Client: The target is a WhiB family transcriptional regulator from an unclassified Rhodococcus, and its site combines helices, a short strand and loops.

Target sequence: MAAEWQERAKCRDQDPERWVTANLPAGRARAHAAIERCDGCPVWRDCALHVLDMDGFNGMVAAAVAFPDGHNNTDHARKSLRARLGLRPEVVSTHRSRMPECCTTCELTLVPTGTKEIPEGHARYMGKGLCMRCYNASRRRQAVA

Starting 63-residue minibinder: MEEKKEIKFENKKGRRFLIIIEENRFVLYEEKDDELIIIKEQEFFEPLMEAYIKNMIKKIKKQ

Predicted starting complex, target first:
């Protein structure tokens, strides 16, 4: 079920490609374009909160802020959204520390989802305290039920 | 009947992927032999979700 605020979003009735960061002007003009895209949107607060709650949002404009491509480049954009909402800045490592040290089920040491090479004895984090393998196993049991 | 969109694609290394798209969420799977492995599950703002997914596919295809 779609949230009611999404029905009132300015971008709903326009070409969504206009909100893709790569399609904006390069350089300093990019920030101005992002502001223009969302200017007058009545639900920008809901949009900002939604985006901040997402994992790994990048490459799109949200609430007048252009998120660059790439997971490692979004900290400044997230800080900008939080400032617009009147929220205190968070230490970037704080939200990334939601990952526990070890998988709850298999106990392998976890590495962040975006890690390219997985050391021996480690597993990629997926969510809910679980590595990718254990997360998938959990989802299969739920789907069968 | 529930309407779901499916998108199948491969990256440059021949790894196969499937995206299942629902009204306000999507799931990205990697297809390995006889299994579908969840890579990402995400609730997403519906008005921009397809553009987001399109760009995600472009990035994955370059891997």
């Amino acid at each position: 079920m779609a949230a009611e605020w999404q029905e009132r979003a300015k971008c709903r009735d326009q070409d969504p490609e206009r909100w893709v960061t790569a399609n904006l002007p390069a350089g300093r003009a990019r920030a101005h374009a992002a502001i223009e895209r969302c200017d007058g949107c009545p639900v920008w607060r809901d949009c900002a909160l939604h985006v901040l709650d997402m994992d790994g949002f990048n490459g799109m404009v949200a609430a007048a802020v252009a998120f660059p491509d790439g997971h490692n480049n979004t900290d400044h954009a997230r800080k900008s959204l939080r400032a617009r909402l009147g929220l205190r800045p968070e230490v970037v490592s704080t939200h990334r520390s939601r990952m526990p040290e070890c998988c709850t089920t298999c106990e392998l040491t976890l590495v962040p989802t975006g890690t390219k090479e997985i050391p021996e004895g480690h597993a990629r984090y997926m969510g809910k305290g679980l590595c990718m393998r254990c997360y998938n196993a959990s989802r299969r049991r739920q789907a069968v039920a | 009947m529930e309407e779901k969109k499916e998108i199948k694609f491969e990256n440059k290394k021949g790894r196969r992927f499937l995206i299942i798209i629902e009204e306000n969420r999507f799931v990205l799977y990697e297809e390995k032999d006889d299994e579908l492995i969840i890579i990402k599950e995400q609730e997403f703002f519906e008005p921009l979700m397809e553009a987001y997914i399109k760009n995600m596919i472009k990035k994955i295809k370059k891997q």

Consultant: All structures and outcomes here are computed rather than measured. Mutated residues are always the binder's, and their contact partners the target's.

Client: What does the first step, Ile37→Leu, Phe45→Leu, Glu46→Phe and Lys59→Arg, do?

Consultant: It gives a poorer predicted binder. Phe45 lies against target Trp5 and Gln6, with a backbone hydrogen bond to His50, and Glu46 forms a salt bridge with Arg12. Both replacements merely graze Gln6, which may explain the loss. Position 37 keeps Met132, and 59 still pairs with Asp69.

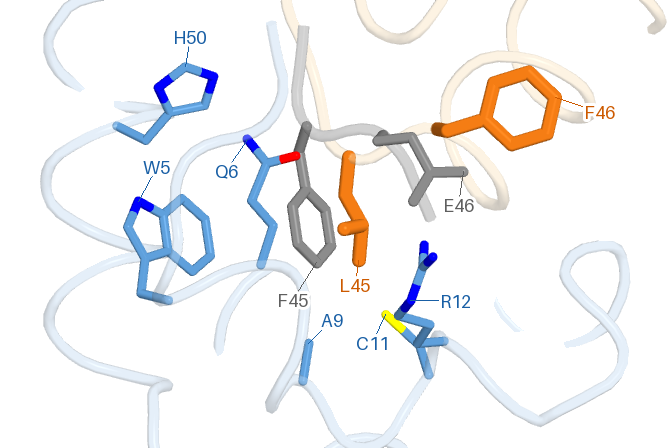
Phe45→Leu and Glu46→Phe near target Trp5, Gln6 and Arg12, with old side chains gray, new ones orange and target residues blue. In every panel, a dashed line is a polar contact in that particular model; the text counts only contacts that most of the models share.

Client: And Arg16→Lys, Lys40→Met, Gln42→Gly and Glu46→Leu?

Consultant: The calculation disfavors them, and finds no reliable placement. Likely costs are Lys40's hydrogen bond to the target's Asp55 backbone, Gln42's contact with Met54 and Glu46's salt bridge.

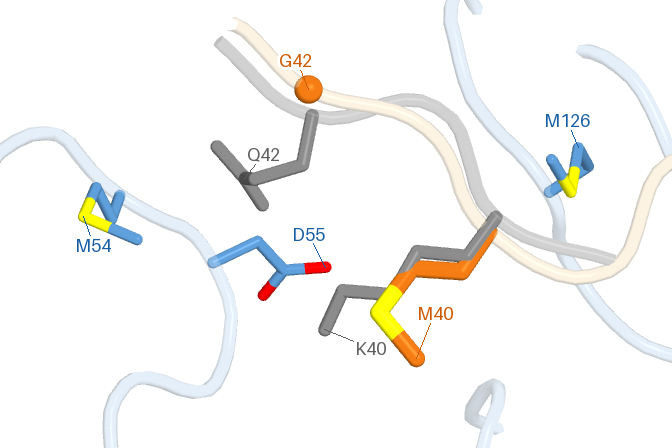
Lys40→Met and Gln42→Gly, overlaid on the earlier pose, near target Met54 and Asp55.

Client: What about Leu36→Asp, Glu41→Tyr, Glu46→Asp and Leu48→Trp?

Consultant: They are predicted to be strongly deleterious, leaving the pose uncertain. Leu48 nestles among target Cys11, Pro16, Trp19 and Met60, where tryptophan may be too bulky. Tyrosine also cannot replace Glu41's salt bridge to Arg139.

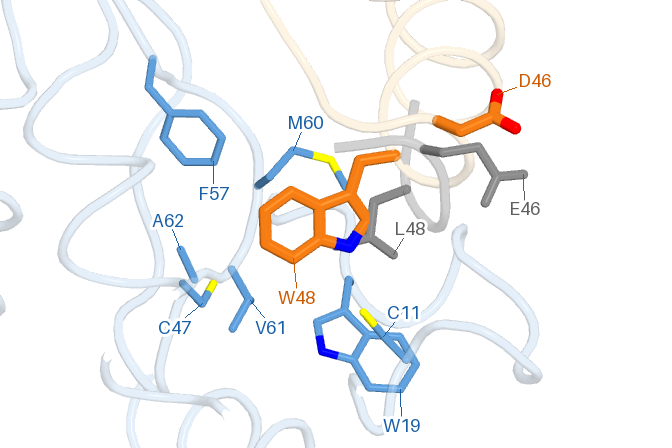
Leu48→Trp and Glu46→Asp with target Cys11, Trp19 and Met60.

Client: Asn24→Asp, Ile38→Met and Phe45→Ser?

Consultant: This is a far poorer predicted binder, with no dependable pose. Serine is probably too small and polar to cover target Trp5. Asn24's hydrogen bonds to Ala2 and Gln6, and Ile38's fit against Tyr135, may also suffer.

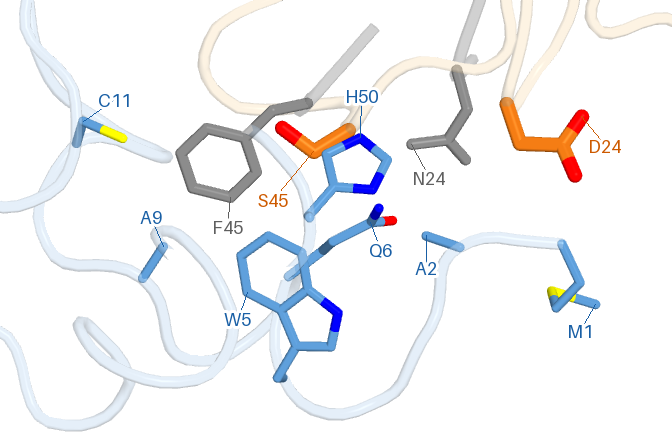
Phe45→Ser and Asn24→Asp with target Ala2, Trp5 and Gln6.

Client: How do Glu23→Asp, Gln42→Arg, Glu46→Gln and Leu48→Glu fare?

Consultant: They are heavily disfavored, and the binder cannot be placed reliably. Glu48 would bring a charge into the target's hydrophobic patch around Trp19, while Gln46 lacks the charge that pairs with Arg12.

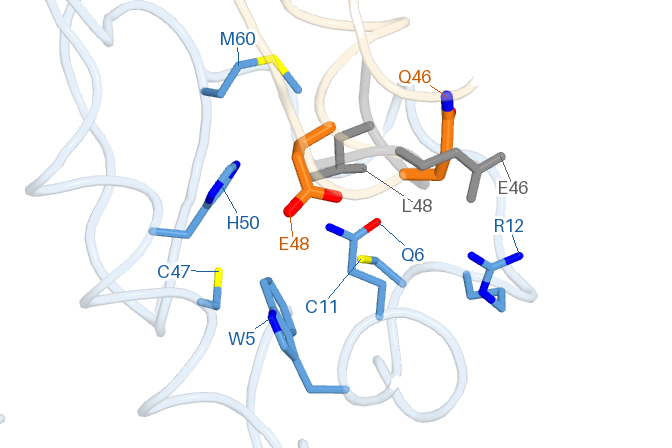
Leu48→Glu and Glu46→Gln, overlaid on the earlier pose, near target Cys11, Arg12 and Met60.

Client: And Phe45→Met, Leu48→Ile, Met49→Leu and Tyr52→Phe?

Consultant: This is a better predicted binder and becomes the best design so far. The pose shifts. Met45 gives up the bond to target His50 but reaches Ala9 and Cys11 as well as Trp5 and Gln6. Ile48 keeps leucine's partners, Leu49 gains Met60, and Phe52 extends from Met60 to Val20 and Gly59. Binder Lys40 and Gln42 now hydrogen-bond to target Asn58, though some contact with Met54 goes. Fuller hydrophobic packing plausibly helps, but no single mutation can take the credit.

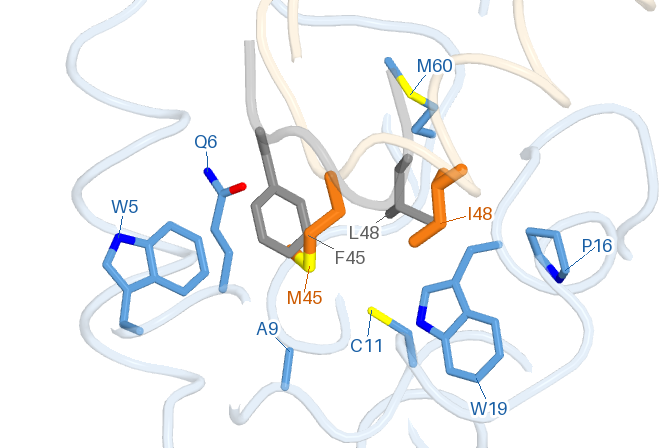
Phe45→Met and Leu48→Ile with target Trp5, Cys11, Trp19 and Met60.

Client: With those carried forward, what of Lys4→Glu, Phe44→Ile, Pro47→Tyr and Phe52→Val?

Consultant: The calculation strongly disfavors them, and the pose changes. Phe44 touches target Cys47, Val51, Phe57, Met60 and Ala62, whereas isoleucine keeps only Phe57 and Met60. Val52 trades Val20 and Gly59 for Pro16. New contacts from Tyr47 around Trp5, and from Glu4 to Lys128, apparently cannot compensate.

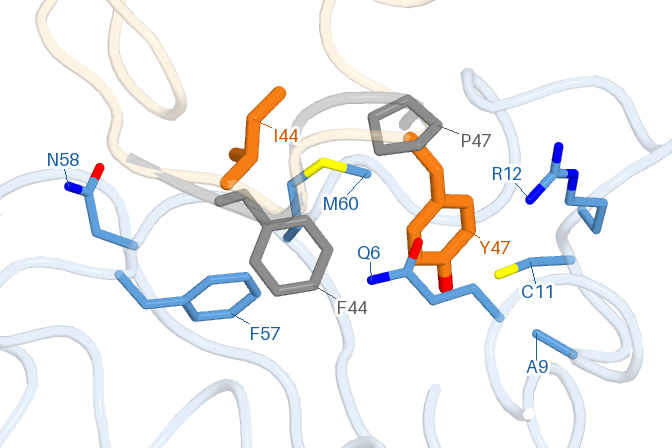
Phe44→Ile and Pro47→Tyr near target Cys11, Phe57 and Met60, with the old binder overlaid on the new pose.

Client: Lys40→Glu, Glu41→Asp and Phe44→Leu?

Consultant: Predicted binding is much poorer, with no trustworthy pose. Leucine may underfill the space around Phe44, shorter Asp41 may miss target Arg139, and Glu40 cannot donate a hydrogen bond to Asn58 as lysine does.

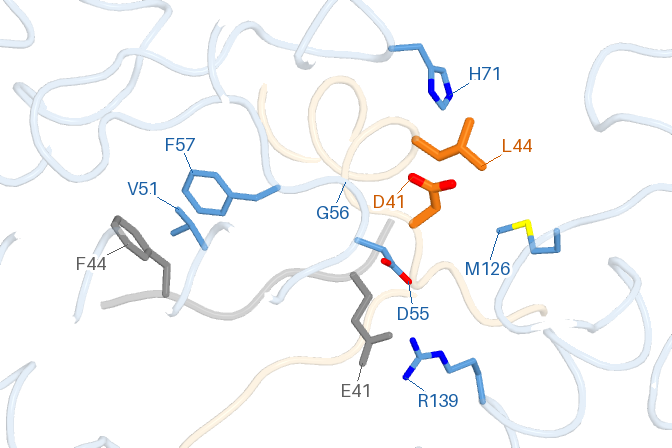
Phe44→Leu and Glu41→Asp, overlaid on the earlier pose, near target Val51, Phe57 and Arg139.

Client: What happens with Leu36→Arg, Glu43→Gln, Ala51→Ile and Phe52→Ile?

Consultant: They are predicted to be very deleterious, and the placement is uncertain. Ala51 sits against target Pro16 and Glu17, perhaps with little room to grow, and isoleucine may not span the surface Phe52 covers.

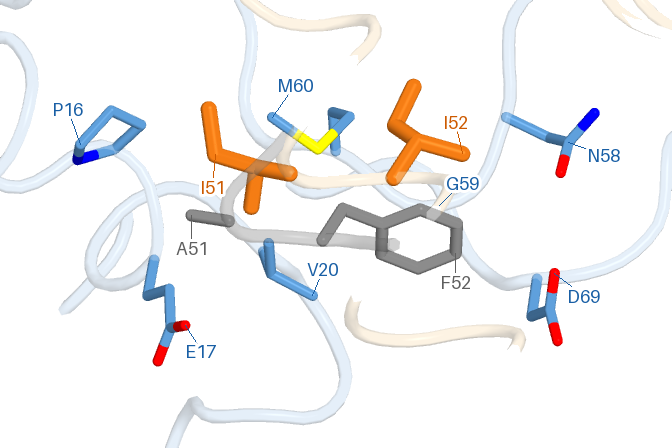
Ala51→Ile and Phe52→Ile with target Pro16, Glu17, Val20 and Met60.

Client: Asn24→Ile, Ile37→Tyr, Ala51→Arg and Phe52→Ile?

Consultant: These are also strongly disfavored, without a reliable pose. Asn24 only brushes the target's N-terminus and Ile37 has no steady partner, so crowding at 51 and losing the ring at 52 are the likelier causes.

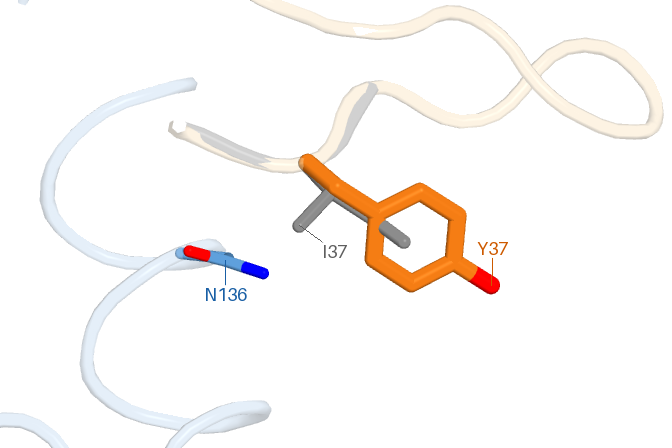
Ile37→Tyr, overlaid on the earlier pose, near target Asn136.

Client: How about Glu23→Gly, Lys40→Met, Gln42→Gly and Ile48→Leu?

Consultant: The result is a far poorer predicted binder with no settled placement. It removes the side chains at 40 and 42 that hydrogen-bond to target Asn58, and glycine may loosen the binder's strand.

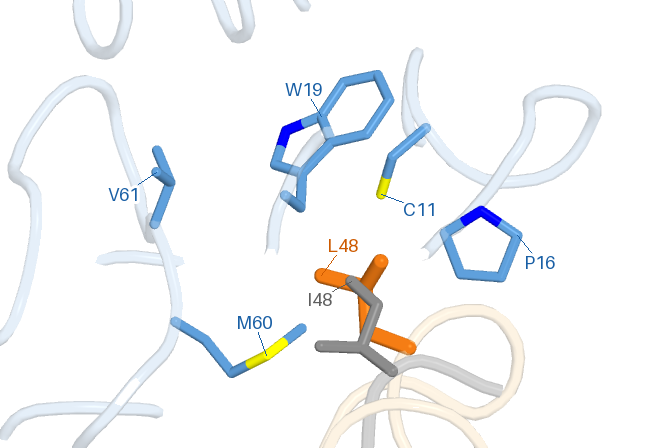
Ile48→Leu with target Cys11, Pro16, Trp19 and Met60.

Client: And Lys4→Ile, Ile21→Met and Ile48→Leu?

Consultant: They are heavily disfavored, and the pose is unreliable. Of these positions, only 48 steadily touches the target, suggesting that isoleucine's branching now suits the Trp19 patch. However, leucine occupies it in the starting design, and Met21 could disturb the binder's fold.

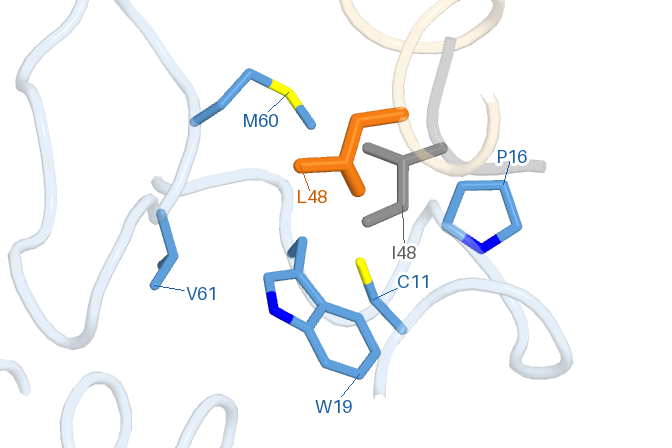
Ile48→Leu with target Pro16, Trp19, Met60 and Val61.

Client: Glu23→Asp, Glu35→Asp and Leu49→Glu?

Consultant: That step is predicted to be highly deleterious, with no convincing pose. Glu23 and Glu35 only skim the target, so the likeliest cause is a charge where Leu49 meets hydrophobic Met60.

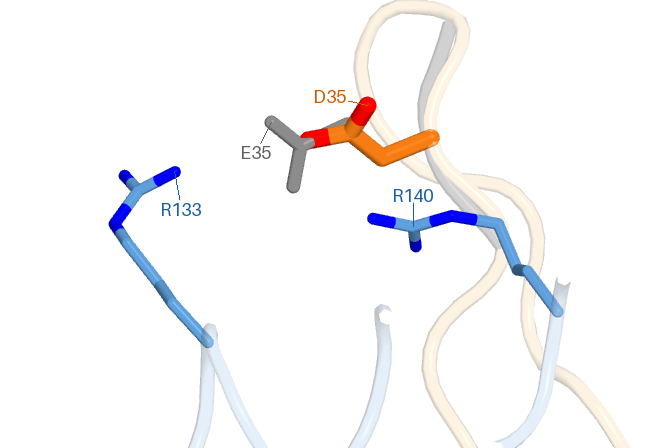
Glu35→Asp, overlaid on the earlier pose, near target Arg133 and Arg140.

Client: What do Lys4→Arg, Leu36→Phe, Ile38→Thr and Glu43→Asp do?

Consultant: They make a poorer predicted binder. Arg4 gains target Val144, Phe36 grazes Asn136 and Arg140, and Thr38 adds Arg139 to Tyr135. Asp43 keeps the backbone bond to His50 but rests on Met54 instead. These contacts do not clearly explain the decline.

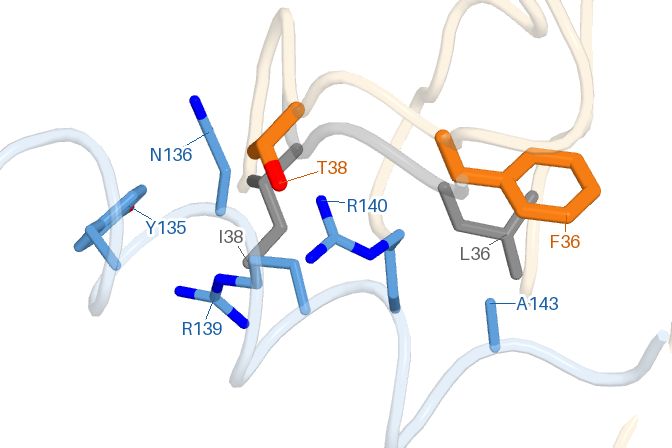
Ile38→Thr and Leu36→Phe with target Tyr135, Asn136, Arg139 and Arg140.

Client: Glu23→Asp, Asn24→Leu and Leu49→Ile?

Consultant: The calculation strongly disfavors them. Asp23 and Leu24 turn glancing contacts with the target's N-terminus into steadier ones, and Ile49 still meets Met60. Binder Met45 loses target Ala9, but that hardly accounts for so large a drop.

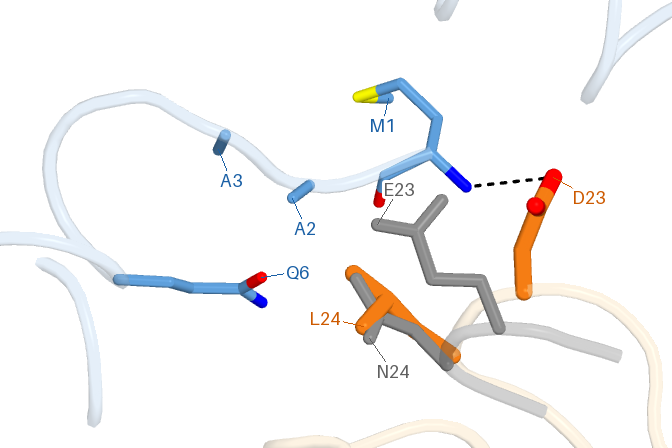
Asn24→Leu and Glu23→Asp near target Met1 and Ala2, with the old binder overlaid on the new pose.

Client: And Asn24→Met, Ile37→Gln, Met45→Ser and Phe52→Ser?

Consultant: Expected binding is far poorer, and the pose is uncertain. Small, polar serines probably forfeit the packing of Met45 around target Trp5 and of Phe52 against Val20 and Met60.

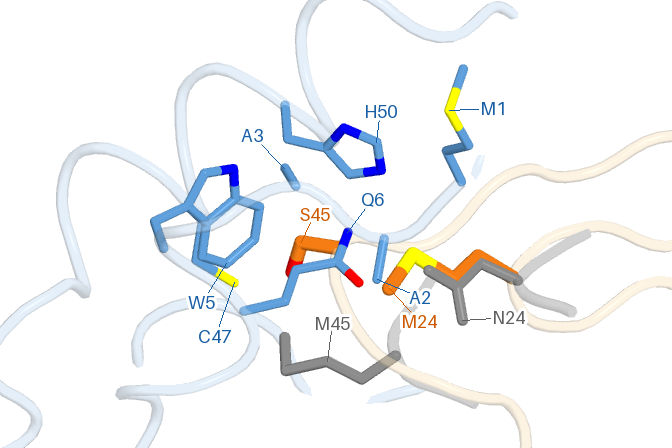
Met45→Ser and Asn24→Met, overlaid on the earlier pose, near target Ala2, Trp5 and Gln6.

Client: What about Glu43→Gln, Ile48→Met, Ala51→Gln and Phe52→Val?

Consultant: They are predicted to be strongly deleterious, with no dependable placement. Positions 48, 51 and 52 form the helix face meeting target Pro16, Trp19 and Val20, and reshaping them together probably spoils the fit.

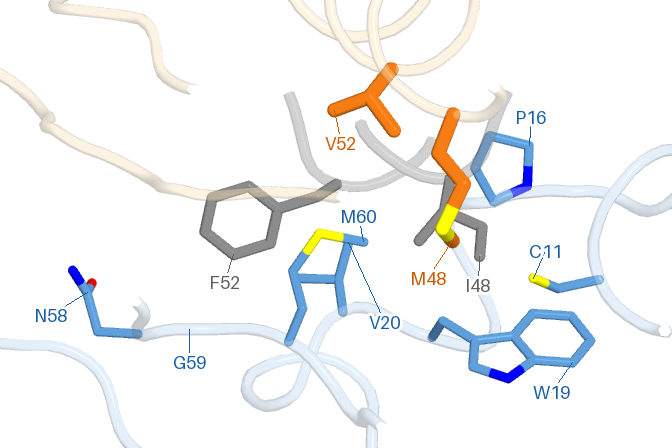
Ile48→Met and Phe52→Val with target Pro16, Trp19, Val20 and Met60.

Client: Tyr29→Phe, Glu43→Phe, Phe44→Arg and Ile48→Leu?

Consultant: This is a much poorer predicted binder, again without a reliable pose. Arg44 would put a charge into the target's hydrophobic pocket by Val51 and Phe57, and Leu48 may contribute.

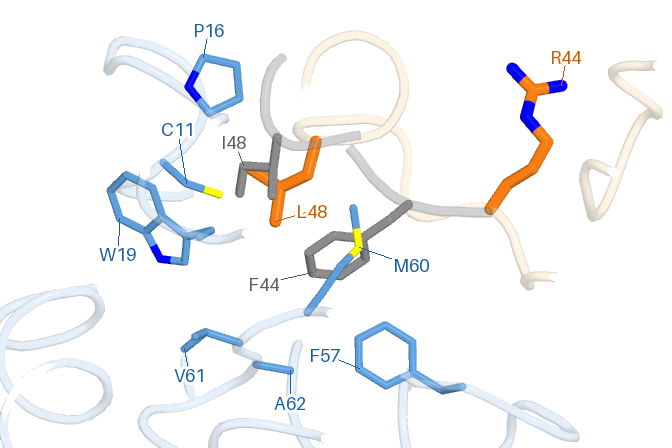
Phe44→Arg and Ile48→Leu with target Trp19, Phe57, Met60 and Ala62.

Client: How do Asp34→Gly, Ile37→Val and Lys40→Gln fare?

Consultant: They are favored by the calculation and carried into the best design so far. Position 34 still has no steady partner, Val37 now brushes target Asn136, and Gln40 keeps lysine's hydrogen bond to Asn58. Binder Glu43 gains target Met54, while binder Gln42 loses its bond to the Asn58 side chain. These small changes do not clearly explain the gain.

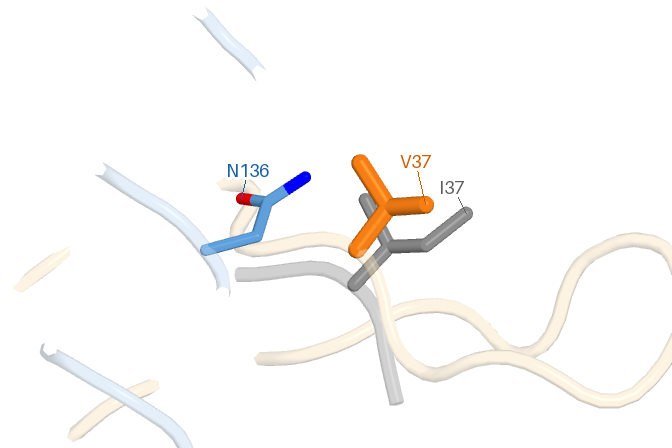
Ile37→Val beside target Asn136.

Client: Which design is best overall?

Consultant: That one, a far better predicted binder than the start, with a confidently modelled interface. It carries Asp34→Gly, Ile37→Val, Lys40→Gln, Phe45→Met, Leu48→Ile, Met49→Leu and Tyr52→Phe.

Final sequence: MEEKKEIKFENKKGRRFLIIIEENRFVLYEEKDGELVIIQEQEFMEPILEAFIKNMIKKIKKQ

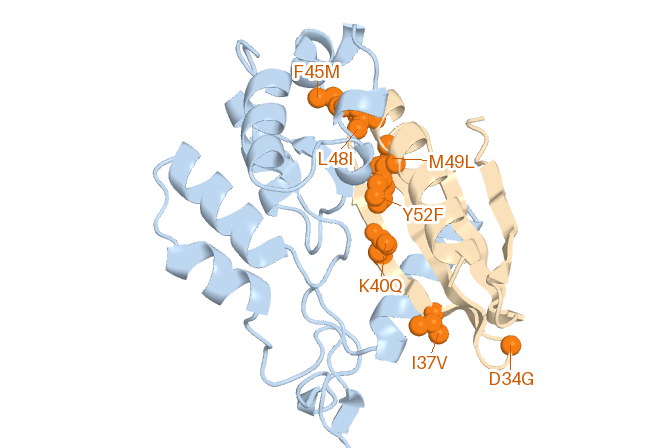
The final complex, with the target pale blue, the binder pale orange and side chains that differ from the start as orange spheres.

Client: So what does this target want from a binder?

Consultant: The predictions favor a hydrophobic core around target Met60. Aromatic Phe44 fills the pocket by Val51 and Phe57, flexible Met45 lies along Trp5 and Ala9, and branched Ile48 meets Pro16 and Trp19. Leu49 and aromatic Phe52 cover Met60, with small Ala51 against Pro16.

Around that core, they favor polar side chains at binder positions 40 and 42 for target Asn58, a backbone hydrogen bond from Glu43 to His50, and salt bridges from Glu41 to Arg139 and Lys59 to Asp69.

Because the mutations come in groups, each preference is an inference. Still, the predictions argue against charges at 44, 48 or 49, serine at 45, bulk at 51, replacing Ile48, and removing the aromatic ring at 44 or 52.